The starting design is a nanobody of 119 residues that sits against a plasmid stabilization protein from Flavobacteriaceae, covering a helix, the loop that follows it and a nearby strand. Residues are numbered sequentially along each chain, without an antibody numbering scheme.

Target sequence: MSEVKKIIWTSEAKNQLKTIFNYYKERSVQGANNLKNDILEVTGKVHFREQYQKDEIEPEYRKIIIRNYKILYREEDLIVYIIKVISIKRDFTSQL

Starting nanobody: QVKLQESGGGLVQPGESLTLSCAVSVRPSITPSLGWYRQAPGKQREMVASITRQGGIIYLDSVKGRFTVSRDNTKNTVKLQMNSLKPEDTAIYYCNAETWTAGGFIMYWGQGTQVTVSS

The binder's CDR2 lies across the target's Asp38, Glu41, Val42, Ile64 and Ile66. CDR3 meets target Glu41, Lys45 and His47, while the framework rests on target Phe48, Gln51, Tyr52 and Gln53. All structures and binding effects described here are computed, and none has been measured. Each mutant is made from the running best, initially the starting design, and compared with it.

In the isoleucine 58 to arginine mutant, predicted recognition of the target is far poorer than in the running best. The binder's CDR2 Ile58 nestles against target Val42, Ile64 and Ile66, and with arginine the complex cannot be placed reliably. A long, charged side chain probably suits this hydrophobic patch badly.

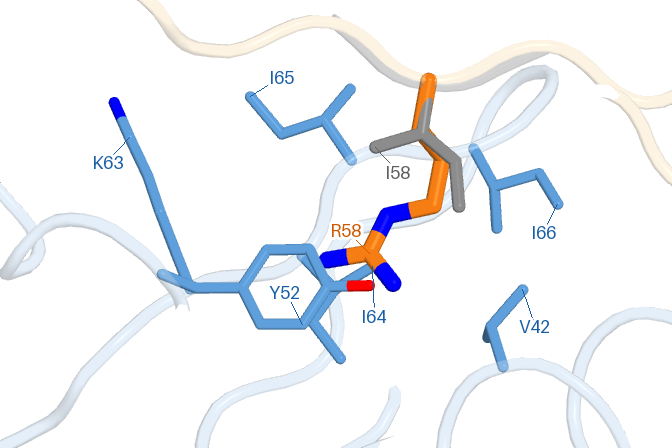
Isoleucine 58 to arginine, laid onto the earlier pose near target Val42, Ile64 and Ile66, with the old side chain gray, the new one orange and target residues blue. In every panel, a dashed line is a polar contact in that particular model; the text follows the consensus of the predictions, so the two can differ.

The mutant combining arginine 53 to tyrosine with glutamate 98 to valine is expected to bind much more weakly than the running best. The binder's Arg53 forms a salt bridge with target Glu41, and its Glu98 lies along target Lys45 and hydrogen-bonds to His47. No dependable pose emerges, and neither replacement can be blamed alone.

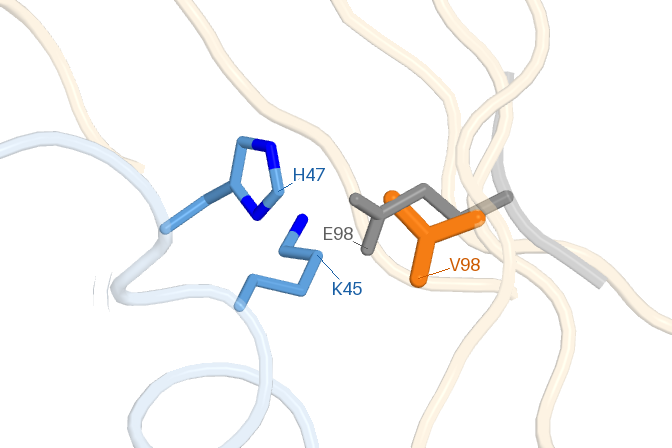
Glutamate 98 to valine, beside target Lys45 and His47.

By the calculation, arginine 53 to tyrosine together with phenylalanine 105 to tyrosine appears to compromise binding severely. The salt bridge to target Glu41 is again given up, and a hydroxyl is added to the CDR3 ring that leans on target His47. The pose is uncertain; the shared Tyr53 is a suspect, though never tested singly.

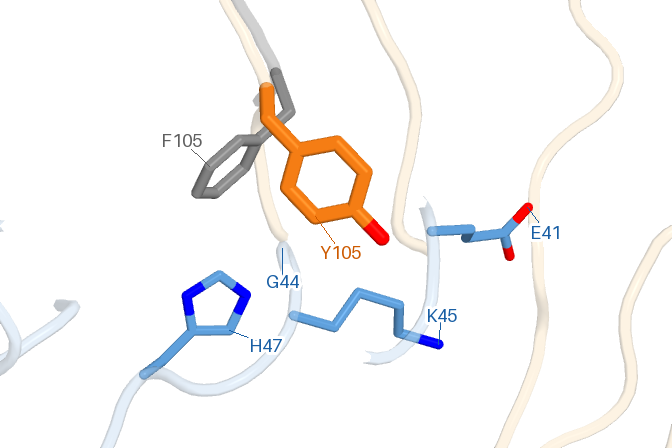
Phenylalanine 105 to tyrosine, laid onto the earlier pose near target Glu41, Gly44, Lys45 and His47.

In this model, serine 33 to lysine leaves the binder worse at binding the target. Ser33, in CDR1, hydrogen-bonds to target Lys45, so a lysine here would bring like charges together. That may be why the nanobody adopts a different pose, in which Lys33 forms salt bridges with target Glu58 and Glu60 but lies near target Lys84.

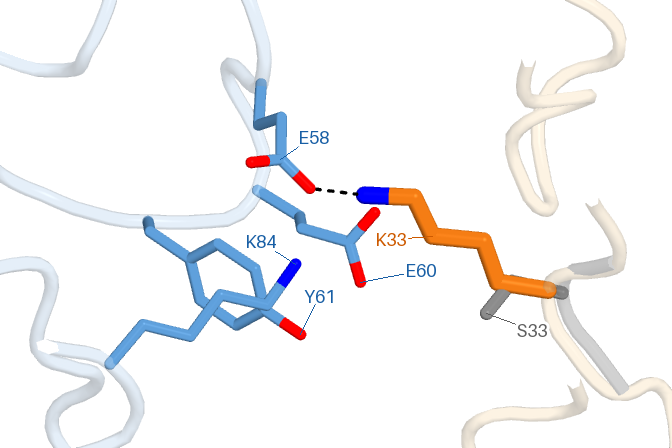
Serine 33 to lysine, with the old binder laid onto the new pose near target Glu58, Glu60 and Lys84.

Serine 33 to arginine is worth a look, because it is predicted to impair binding greatly. A bulky cation replaces the small hydroxyl facing target Lys45, and no convincing pose results. Crowding and charge repulsion could explain both replacements at this position.

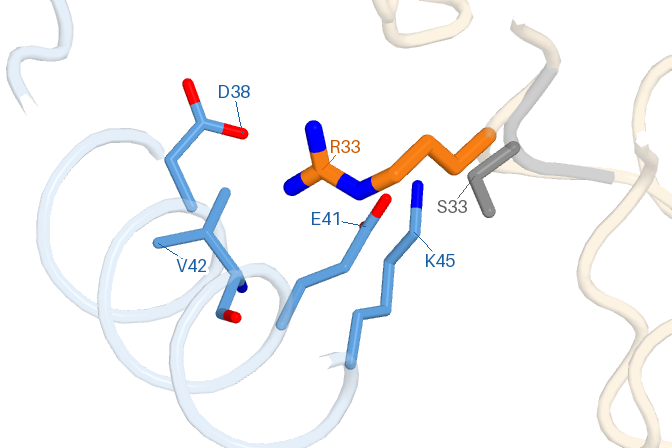
Serine 33 to arginine, laid onto the earlier pose near target Asp38, Glu41, Val42 and Lys45.

With arginine 53 to serine and isoleucine 58 to phenylalanine, modelled recognition is far poorer than in the running best. Serine cannot keep the salt bridge to target Glu41, and a rigid ring may fit target Val42, Ile64 and Ile66 less well than isoleucine does. The complex is too uncertain to show which matters more.

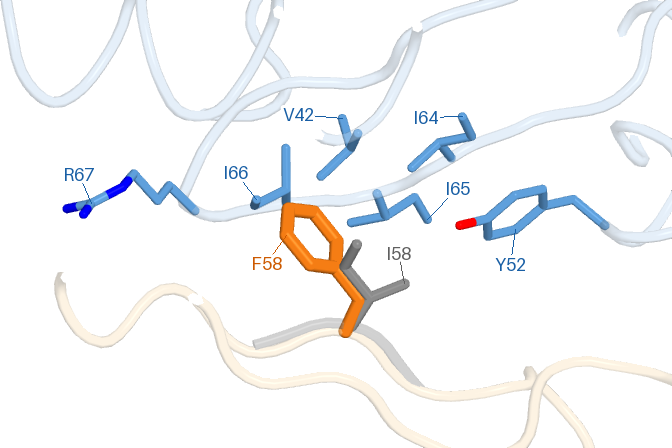
Isoleucine 58 to phenylalanine, laid onto the earlier pose near target Val42, Ile64 and Ile66.

The glutamate 98 to tyrosine mutant is predicted to bind more strongly than the running best. Tyrosine gives up the hydrogen bond to target His47 but stays against target Lys45. Its broad ring may cover the hydrocarbon stem of that lysine better than glutamate does. This mutant becomes the running best, and Tyr98 is carried forward.

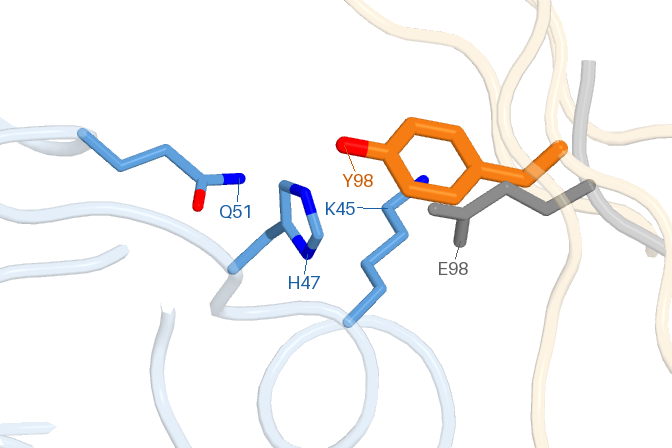
Glutamate 98 to tyrosine, beside target Lys45, His47 and Gln51.

In the computed comparison, phenylalanine 105 to methionine appears to be roughly neutral. Where the ring rests on target His47, methionine only grazes Gly44, Lys45 and His47, and the binder's Ser50 loses a hydrogen bond to target Lys45. The contacts do not explain why this costs so little. Phe105 is kept.

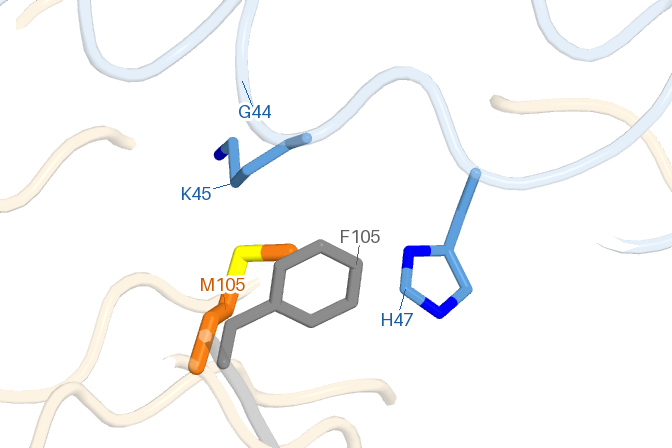
Phenylalanine 105 to methionine, beside target Gly44, Lys45 and His47.

In this model, tyrosine 98 to glutamine leaves the binder far worse at binding. The ring against target Lys45 is gone, and no reliable pose remains. Glutamine resembles the original glutamate without its charge, so perhaps this position needs either an aromatic face or a negative charge beside the lysine.

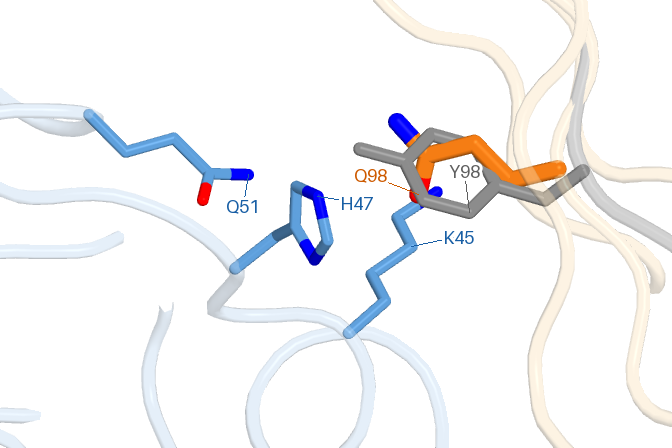
Tyrosine 98 to glutamine, laid onto the earlier pose near target Lys45, His47 and Gln51.

Threonine 52 to alanine deserves attention, because it is expected to impair binding severely. The binder's Thr52 hydrogen-bonds to target Asp38 and fits against both Asp38 and Glu41. Alanine has no hydroxyl and fills less space, which plausibly explains why the mutant finds no settled pose.

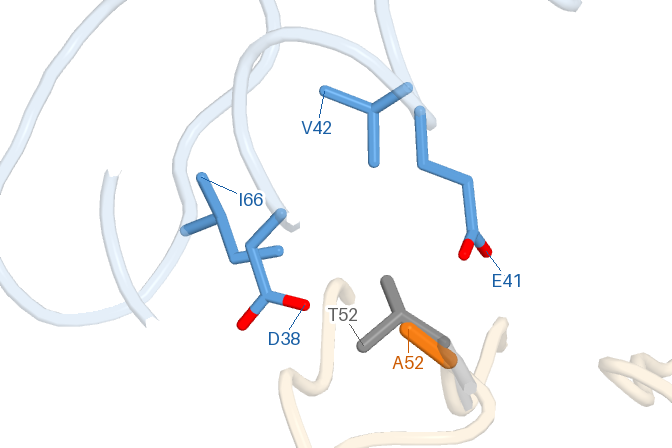
Threonine 52 to alanine, laid onto the earlier pose near target Asp38, Glu41, Val42 and Ile66.

In the methionine 107 to serine mutant, predicted recognition is poorer than in the running best. Both side chains touch target His47, and serine adds a hydrogen bond to it. Elsewhere, binder Arg45, Gln54 and Tyr98 gain contact with target Phe48, Asn34 and Gly44, respectively. These gains do not account for the result; methionine's larger nonpolar surface may simply be worth more.

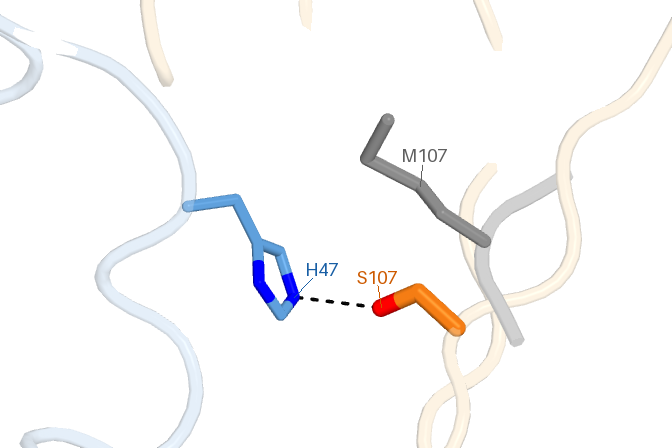
Methionine 107 to serine, beside target His47.

The arginine 53 to asparagine mutant is expected to bind more weakly than the running best. Asparagine keeps the backbone hydrogen bond and close contact with target Glu41, but loses the salt bridge, and binder Ser50 lets go of target Lys45. The likely cost is that no new side-chain bond to Glu41 takes the bridge's place.

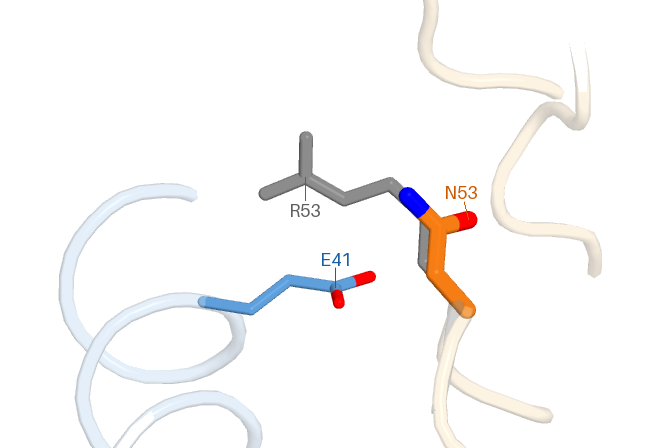
Arginine 53 to asparagine, beside target Glu41.

By the calculation, phenylalanine 105 to tyrosine on its own appears to compromise binding. The ring shifts from target His47 onto Glu41, Gly44 and Lys45. Its hydroxyl gains no hydrogen bond to the target, which suggests that added polarity goes unrewarded here.

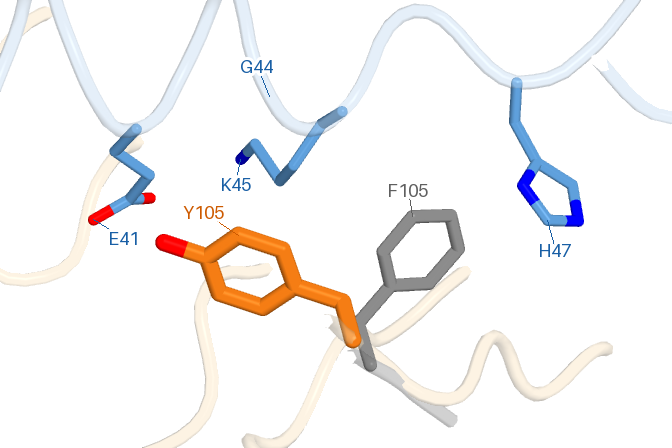
Phenylalanine 105 to tyrosine, beside target Glu41, Gly44, Lys45 and His47.

In this model, arginine 53 to lysine with glycine 56 to histidine leaves the binder far worse at binding. Lys53 keeps the backbone hydrogen bond and contact with target Glu41, yet forms no salt bridge despite its charge. Gly56 only skims target Asp38, Ile66 and Arg67, whereas His56 hydrogen-bonds to the first and presses on the other two. Binder Gln54 gains contact with target Asn34 but loses its backbone hydrogen bond to Arg67. Either the missing bridge or strain from replacing a flexible glycine could be responsible.

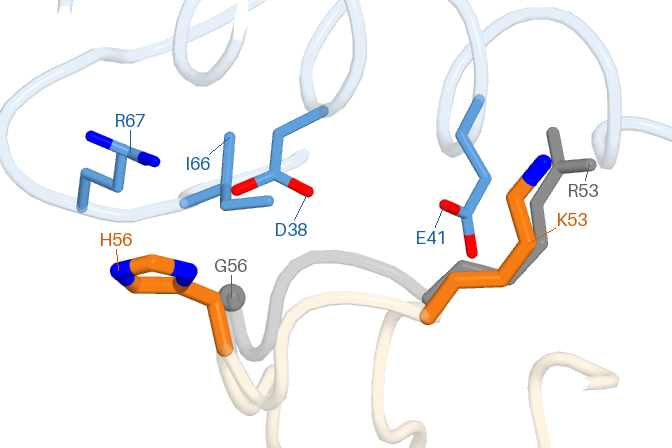
Glycine 56 to histidine and arginine 53 to lysine, beside target Asp38, Glu41, Ile66 and Arg67.

Glycine 56 to asparagine with phenylalanine 105 to tyrosine is worth a look, because the pair is predicted to impair binding greatly. No trustworthy pose is found. Tyr105 alone does less harm, so Asn56 seems to add to the damage, perhaps because the CDR2 loop has little room beside target Ile66 and Arg67.

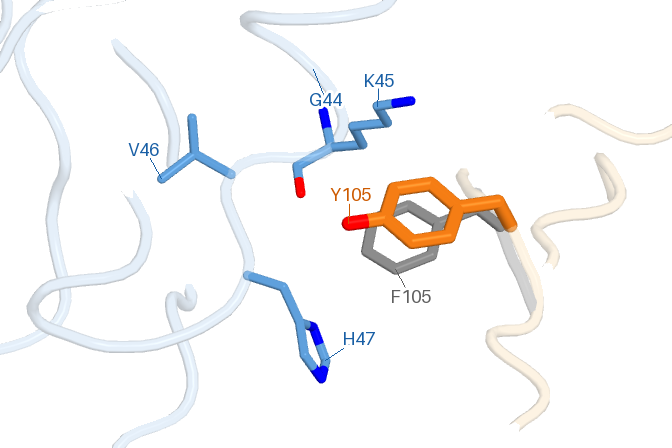
Phenylalanine 105 to tyrosine, laid onto the earlier pose near target Gly44, Lys45, Val46 and His47.

With arginine 53 to threonine and isoleucine 57 to leucine, modelled recognition is improved over the running best. Thr53 gives up the salt bridge but keeps the backbone hydrogen bond and contact with target Glu41, and adds a side-chain hydrogen bond to it. Leu57, like the isoleucine, just brushes target Ile65 and Ile66. Binder Gln44 now meets target Glu50 and Tyr98 hydrogen-bonds to target Gln51, while Gln54 loses its backbone bond to target Arg67. A short hydroxyl may hold Glu41 as well as a flexible cation does, although neither replacement can be credited alone. Both are carried forward in the new running best.

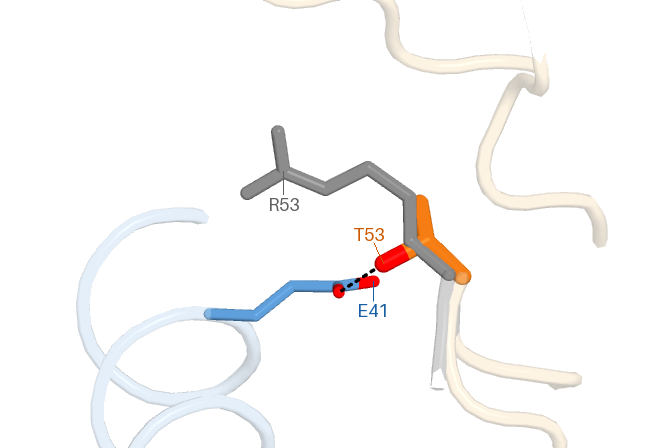
Arginine 53 to threonine, beside target Glu41.

The mutant combining serine 33 to lysine with tyrosine 59 to aspartate is predicted to bind much more weakly than the running best. Ser33 by now hydrogen-bonds to both target Glu41 and Lys45, while Tyr59 makes only glancing contact with target Gln53. The mutant has no credible pose. Lys33 is the natural suspect, given its earlier effect, but Asp59 may contribute.

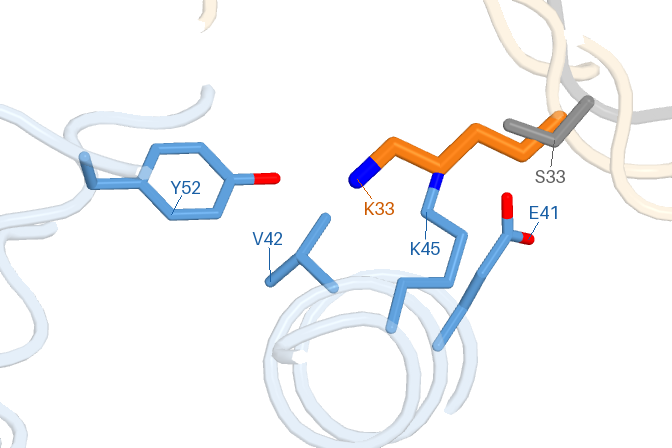
Serine 33 to lysine, laid onto the earlier pose near target Glu41, Val42, Lys45 and Tyr52.

The best design overall carries arginine 53 to threonine, isoleucine 57 to leucine and glutamate 98 to tyrosine. It is predicted to bind far better than the starting design, through a confidently modelled interface.

Final nanobody: QVKLQESGGGLVQPGESLTLSCAVSVRPSITPSLGWYRQAPGKQREMVASITTQGGLIYLDSVKGRFTVSRDNTKNTVKLQMNSLKPEDTAIYYCNAYTWTAGGFIMYWGQGTQVTVSS

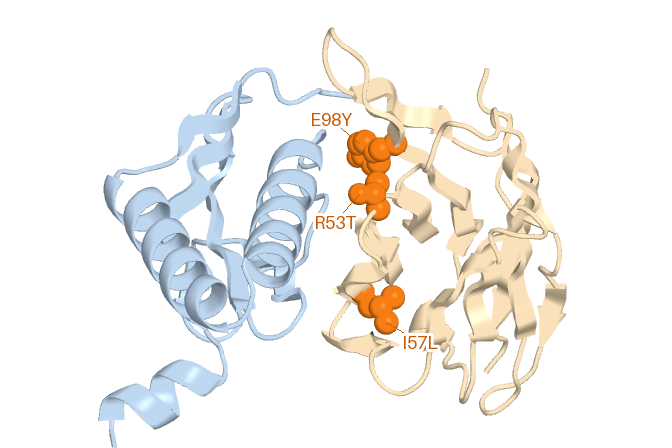
The final complex, with the target pale blue, the binder pale orange and the side chains that differ from the start as orange spheres.

For this target, the predictions favor small hydroxyl side chains facing the charged helix: binder Ser33 at target Glu41 and Lys45, Thr52 at Asp38, and Thr53 (tested only with Leu57) at Glu41. They favor a branched hydrophobic residue at binder position 58 against target Val42, Ile64 and Ile66, and tyrosine at 98 along target Lys45. Near target His47, they prefer phenylalanine or methionine at binder position 105 and methionine at 107. The framework contacts, including binder Tyr37 and Trp109 on target Phe48, Met47 on Tyr52 and the Asp61 salt bridge to Lys63, persist but are untested.

The predictions disfavor a positive charge at binder position 33, arginine at 58, alanine at 52, asparagine at 53, glutamine at 98 and polar replacements at 105 or 107. Glycine 56 is probably best kept, though it is only replaced in double mutants. An extra hydrogen bond does not by itself ensure better predicted binding, and a side chain's fit to its surroundings appears to matter at least as much.